Target, bacterial NH(3)-dependent NAD(+) synthetase: MRDRAREAGARGGVFGLSGGLDSALVLALAKKAYGRECLALIMPCHSLQEDVDDALDLARLFDCPYRVVDLGPAYDALLASFRDAGVPRVSESSLAEANLKPRLRMATWYYYASLMNYLVVGCSNRDELYVGYTTKHGDSGVDIMPLANLTKAEVKRMAAFLGVPERIVERVPSAGLWKGQTDEEEMGITYRDLDSYLLGQPVSDEAREKIERRHRNSEHKRRMPPVPDKF

Starting nanobody, numbered sequentially along the chain: QVQLQESGGGLVQPGGSLRLSCAASGRTSGRQTASWFRQAPGKEREFVAVAILVMGLTFYADSVQGRFTVSRDDAKNTVYLQMNSLKPEDTAVYYCAILLKLGPGVFYTYWGQGTQVTVSS

The predicted pose of the binder on its target:
Amino acid sequence: MRDRAREAGARGGVFGLSGGLDSALVLALAKKAYGRECLALIMPCHSLQEDVDDALDLARLFDCPYRVVDLGPAYDALLASFRDAGVPRVSESSLAEANLKPRLRMATWYYYASLMNYLVVGCSNRDELYVGYTTKHGDSGVDIMPLANLTKAEVKRMAAFLGVPERIVERVPSAGLWKGQTDEEEMGITYRDLDSYLLGQPVSDEAREKIERRHRNSEHKRRMPPVPDKF
Amino acid sequence: QVQLQESGGGLVQPGGSLRLSCAASGRTSGRQTASWFRQAPGKEREFVAVAILVMGLTFYADSVQGRFTVSRDDAKNTVYLQMNSLKPEDTAVYYCAILLKLGPGVFYTYWGQGTQVTVSS
């Protein structure tokens, strides 16, 4: 079914490949939809070598064209420029520095998208979008979001169906920021509770309050910037 | 704004067929995905099918694979779920959800109100 509807849309797709579950599912979908007109970007930014190796293994397993773009030097150069200009509230800078990584990746995938005349395929799923577990103008800066209505559990099932290796499907979700980091510990919410909430199932009052608070606090990530009235 | 209305539900005998419709009101350019979910009484809401419209791909839950088909009519802003070889366990309220791209980097999901399907023998 790779026919008239898809051909009318775009030449192909480019996407980030991190070695994690969601990007692995995007890889499988893009290869199936676009064949050889896809490009996986493996963009380490002081990343764990295991994640880079997993991304390479995935790209080879699915026979997907890929590029490795090491963003570490660009990231370091930006931080050096910021330090030279002066960093206010330096004790609070760690989140700002972490958010540079997805923004550099966003700039990178749009460079290749422009060059190849490809669409950028995003990896965000329903859970992440609902609670704002994303970087504004980073991992959400994409052209299409095929996973956006899927819960984490549905992403797992679809990835397994499409041949993503079990070791990646069953891995504890992590952003890879440090050894032992998990999404659930960082959010304070389990994916099981979040999936249940999104599917209209009962959750504890504590889980509901956490989910709803995060949803309210991240609304700006789901809205267009405000614009002035006409002149 | 966009509003979704499901229709086409009803009572059908086992082995029968129904076609559900999910009609969008308002201008709906930028559609990304169309999904179907269902919820039986006393059970969790479950995934049924997704059409990734912008990639031309469809996927189905194991329980409906080979029996259900998602299709669309872009001129009518309508997505369909053709349900064949229906079984009593397909009895549920069926919901559609459509993801729209509202602007650069801005995506939003719209949900329908649901339509009842009853398969009784």
């Amino acid at each position: 079914m790779r026919d008239r509807a898809r051909e009318a849309g775009a030449r192909g797709g480019v996407f980030g490949l991190s070695g994690g579950l969601d990007s692995a599912l995007v890889l499988a979908l893009a290869k199936k939809a676009y064949g050889r007109e896809c490009l996986a970007l493996i963009m380490p930014c002081h990343s764990l070598q295991e994640d880079v190796d997993d991304a390479l293994d995935l790209a080879r397993l699915f026979d997907c064209p890929y590029r490795v773009v090491d963003l570490g030097p660009a990231y370091d150069a930006l931080l050096a420029s910021f330090r030279d200009a002066g960093v206010p509230r330096v004790s609070e800078s760690s989140l700002a520095e972490a958010n540079l990584k997805p923004r550099l990746r966003m700039a990178t995938w749009y460079y290749y998208a422009s060059l190849m005349n490809y669409l950028v395929v995003g990896c965000s799923n329903r859970d992440e979008l609902y609670v704002g577990y994303t970087t504004k103008h980073g991992d959400s800066g994409v052209d299409i979001m095929p996973l956006a209505n899927l819960t984490k559990a549905e992403v797992k099932r679809m990835a397994a169906f499409l041949g993503v290796p079990e070791r990646i499907v069953e891995r504890v979700p992590s952003a890879g920021l440090w050894k032992g980091q998990t999404d659930e510990e960082e959010m304070g919410i389990t994916y099981r509770d979040l999936d249940s909430y999104l599917l209209g199932q009962p959750v504890s009052d504590e889980a509901r309050e956490k989910i709803e608070r995060r949803h309210r606090n991240s609304e700006h990530k789901r809205r267009m910037p405000p614009v002035p009235d006409k002149f | 704004q966009v509003q979704l209305q499901e229709s086409g539900g009803g009572l059908v005998q086992p082995g029968g067929s129904l076609r559900l419709s999910c009609a969008a009101s308002g201008r709906t350019s930028g559609r990304q995905t169309a999904s179907w979910f269902r919820q039986a009484p006393g059970k969790e809401r479950e995934f049924v099918a997704v059409a990734i419209l912008v990639m031309g791909l469809t996927f189905y839950a194991d329980s409906v694979q080979g029996r259900f088909t998602v299709s669309r009519d872009d001129a009518k802003n309508t997505v369909y779920l053709q349900m064949n070889s229906l079984k009593p366990e397909d009895t549920a309220v069926y919901y559609c959800a459509i993801l729209l791209k509202l602007g650069p980097g801005v995506f939003y999901t719209y949900w329908g109100q649901g339509t009842q399907v009853t398969v009784s023998s």

All structures and changes in binding described here came from prediction, not measurement.

The first variant carried M55F in CDR2, where the methionine lay against target L29, A30, A33, Y34, I144 and P146. The swap was computed to be unfavorable, and M55 stayed. The phenylalanine reached target V121 but left A30, and binder L57 lost target L29 and A33. The rigid ring may have fitted this hydrophobic patch less well than a flexible chain, displacing its neighbor.

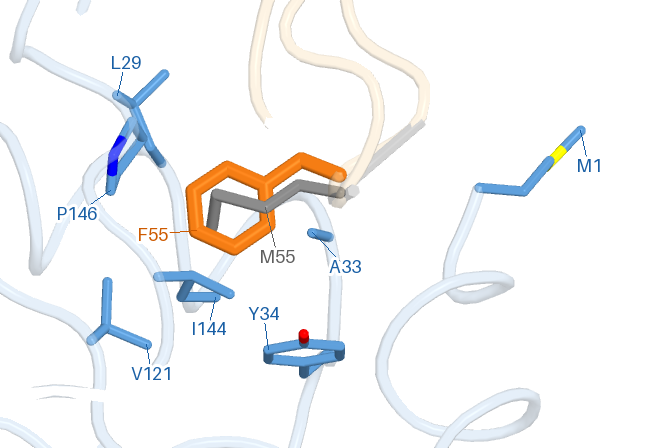
M55F, with the old side chain in gray, the new one in orange, and target residues including L29, A33, Y34 and V121 in blue. In every panel, a dashed line is a polar contact in that particular model; only those that persist from model to model count as bonds in the text.

G103Y replaced a CDR3 glycine that only grazed target M224. Predicted binding was essentially unchanged, and the swap was not kept. The tyrosine rested on target M224 and P225, but binder V106 lost M224, so one contact may simply have replaced another.

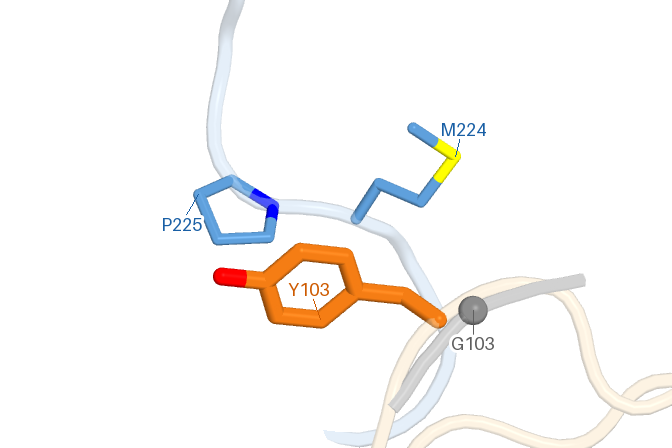
G103Y beside target M224 and P225.

L102P and Y108E were made together in CDR3. The leucine had brushed target M224, and the tyrosine had no lasting target contact. This variant outperformed the starting nanobody in silico and became the parent sequence. Binder P102 made no consistent contact and E108 only skimmed target R222, so the contacts did not explain the gain, and neither swap could be credited alone.

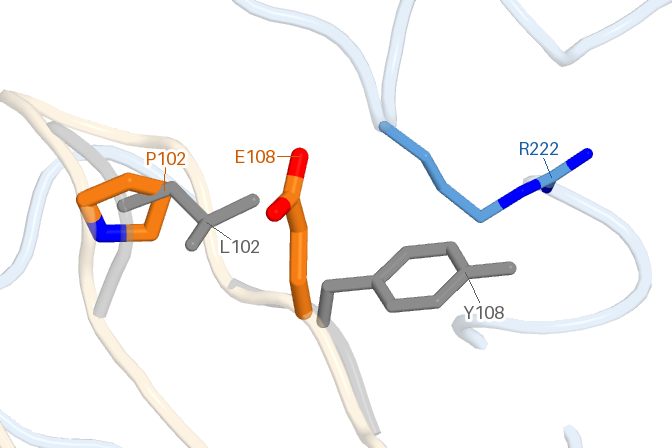
L102P and Y108E with target R222.

F107Y added a hydroxyl to a CDR3 ring that sat against target V142, D143, I144 and M145. It was expected to hurt binding and was dropped. The tyrosine kept target M145 but exchanged the rest of that loop for L129 and R222, while binder R72 came near the like-charged target R4. The polar hydroxyl probably suited the original, largely nonpolar site poorly.

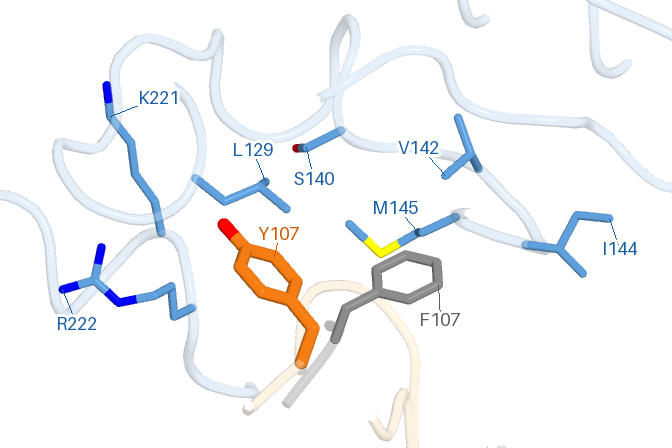
F107Y among target L129, V142, I144, M145 and R222.

F107L put a smaller aliphatic side chain in place of the same ring on target V142 through M145. The swap was predicted to be highly damaging. The leucine touched only target L129 and M145, while binder L99 lost target M145 and binder W111 lost target R126. Hydrophobicity alone apparently could not replace the ring's broad, flat surface.

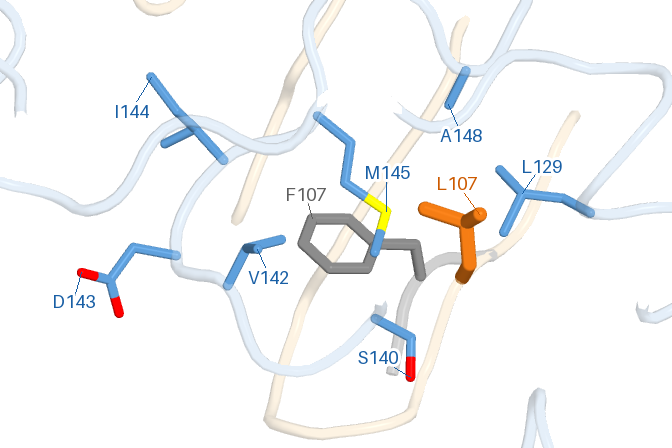
F107L with target L129 and the V142 to M145 stretch.

F107V set a short, branched residue where the phenylalanine met that target loop. It underperformed the parent sequence by a wide margin in silico, so F107 remained. The valine touched target L129 and M145 and formed a backbone hydrogen bond with target R222, but binder T109 lost its hydrogen bond to target N149. All three replacements gave up this position's contacts with target V142, D143 and I144, a likely common cause.

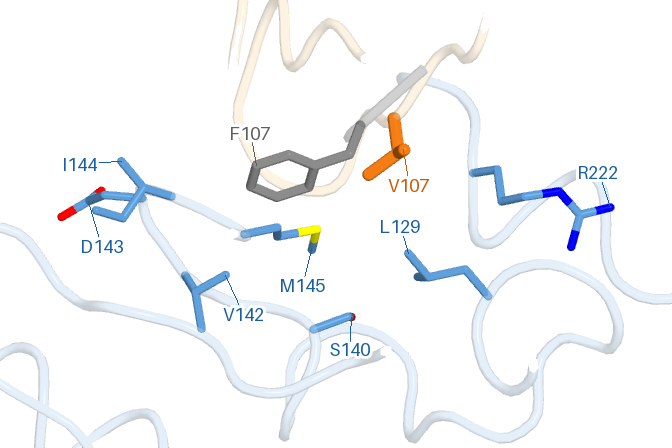
F107V with target L129, V142, I144, M145 and R222.

P102R changed the CDR3 proline, which had no stable partner on the target. The swap was computed to be neutral, and the proline was retained. The arginine made only glancing contact with target M224, suggesting that this side chain contributed little to the interface.

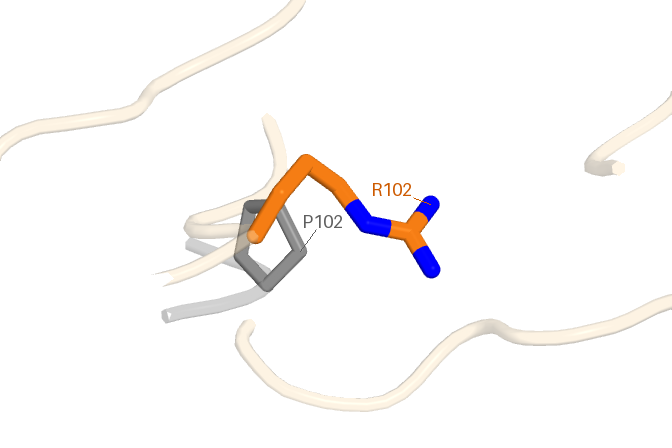
P102R, with no target residue near enough to be drawn.

In K101N, the residue replaced was a CDR3 lysine lying against target D143. The prediction was unfavorable, and the parent sequence stood. The asparagine hardly reached D143, probably because it lacked the length and positive charge that suit lysine to an acidic neighbor.

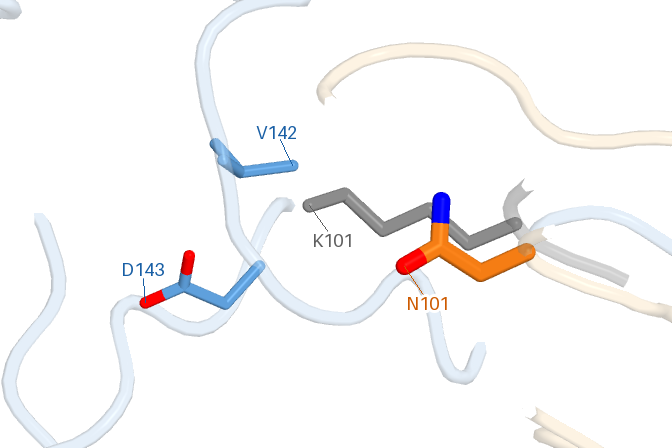
K101N near target V142 and D143.

T109S removed a methyl group from a CDR3 threonine that both touched and hydrogen-bonded to target N149. This swap was expected to help, and it entered the parent sequence. The serine kept the hydrogen bond without the packing. Binder M55 gained target V121 and binder F59 gained target K32, while binder Q32 lost target I144 and binder E44 lost a hydrogen bond to target Q201. The smaller residue may have let the interface resettle, though these mixed changes gave no clear explanation.

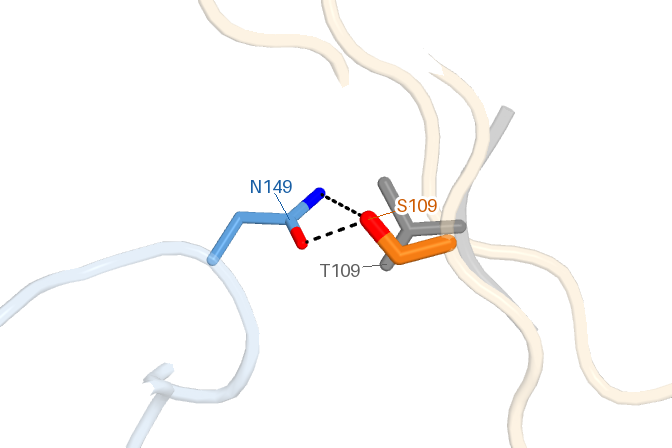
T109S beside target N149.

L99N placed an amide in CDR3 where leucine had rested on target M145 and A148. It was computed to be strongly unfavorable and was discarded. The asparagine kept target A148 but lost M145, and among other shifts, binder Q32 lost its hydrogen bond to the backbone of target D143. Putting a polar group against nonpolar side chains was the likely cost.

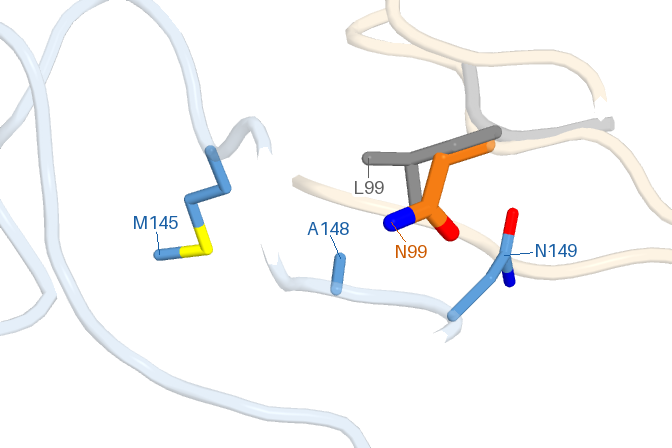
L99N with target M145, A148 and N149.

I52W enlarged a CDR2 residue that contacted target L29 and P146. Predicted to be advantageous, it was carried into the parent sequence. The tryptophan kept both contacts, reached target M158 and hydrogen-bonded to the backbone of target P146. Nearby, binder F59 traded target L29 for F161. The indole probably suited this site by offering both a wide nonpolar face and an NH for a backbone carbonyl.

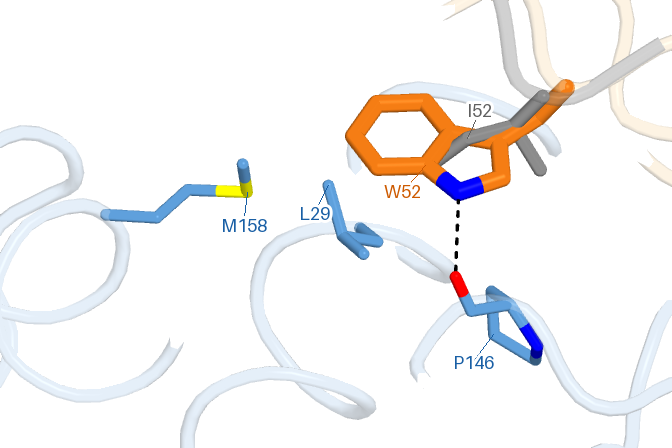
I52W among target L29, P146 and M158.

M55V shortened the CDR2 methionine that spanned target L29, A30, A33, Y34, I144 and P146. The variant badly underperformed in silico and was set aside. The valine reached only target A33 and Y34, and binder Q32 lost its hydrogen bond to the target D143 backbone. Taken with M55F, this suggested that the site needed both reach and flexibility.

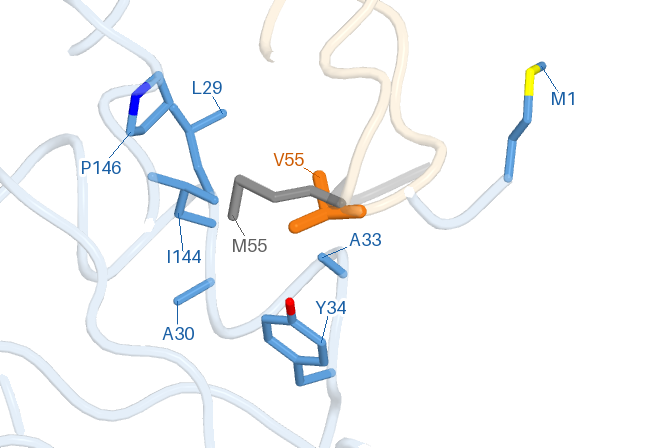
M55V with target L29, A30, A33, Y34, I144 and P146.

I98L and V106F came together in CDR3, where the isoleucine had lightly touched target N149 and the valine lay on target R223 and M224. The pair was predicted to be tolerated, with no clear gain, and was not adopted. Binder L98 still only grazed N149, while F106 added target H137 and P225, and binder K101 formed a salt bridge with target D143. The contacts did not explain why these additions brought no benefit.

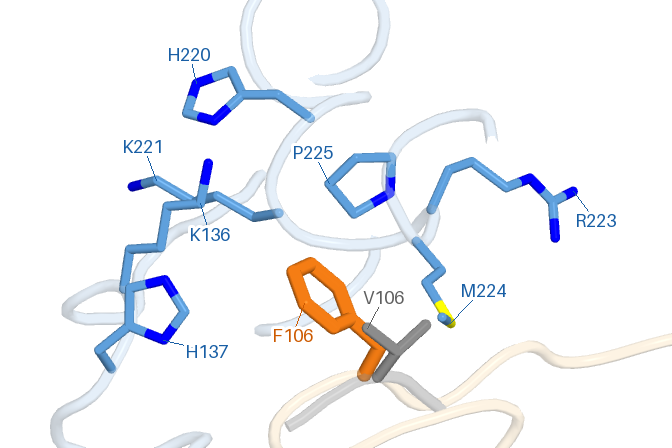
V106F with target H137, R223, M224 and P225.

K101D reversed the charge of the CDR3 lysine next to target D143. The swap was expected to hurt, so the lysine stayed. The aspartate scarcely touched D143, binder F59 lost target L162, and binder W111 lost target N149. Charge repulsion may have contributed, but neutral asparagine had also underperformed in silico, pointing to loss of the long, positive side chain as the shared cause.

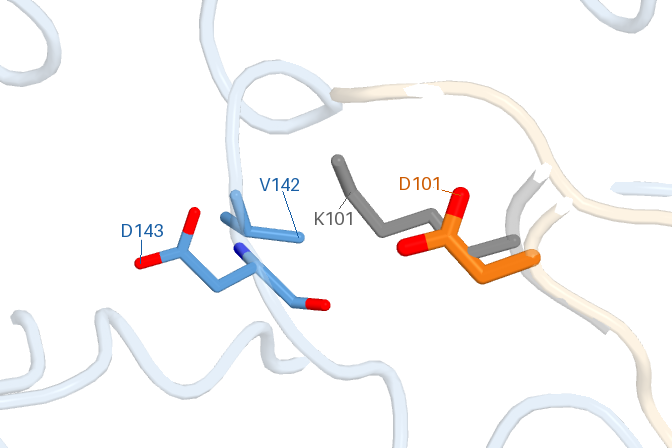
K101D near target V142 and D143.

The best design combined L102P, Y108E, T109S and I52W. It far outperformed the starting nanobody in silico, and its interface was predicted with confidence.

Final sequence: QVQLQESGGGLVQPGGSLRLSCAASGRTSGRQTASWFRQAPGKEREFVAVAWLVMGLTFYADSVQGRFTVSRDDAKNTVYLQMNSLKPEDTAVYYCAILLKPGPGVFESYWGQGTQVTVSS

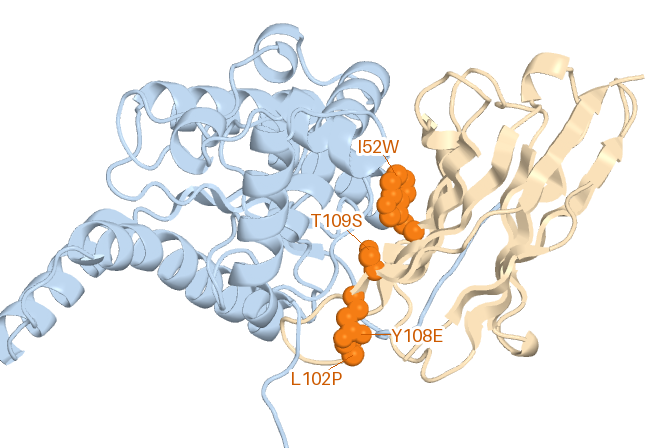
The whole final complex, with the target in pale blue, the binder in pale orange, and side chains that differ from the start as orange spheres.

Overall, the predictions favored a binder that covered the target's V142 to N149 loop and the neighboring helices with closely fitting, mostly hydrophobic side chains. In CDR2, that meant a long, flexible methionine at 55 and a tryptophan at 52 that could both pack and donate a hydrogen bond. In CDR3, it meant phenylalanine at 107, nonpolar leucine at 99, a long, positive lysine at 101 beside target D143, and a small serine at 109 bonded to target N149. Binder P102 and E108 were favored as a pair, for unclear reasons.

Extra bulk near target M224, from binder positions 102, 103 or 106, brought no computed gain in the variants tried. The predictions argued against shrinking or hydroxylating binder F107, putting a ring or a short branched residue at 55, making 99 polar, or replacing K101 with a short neutral or acidic side chain.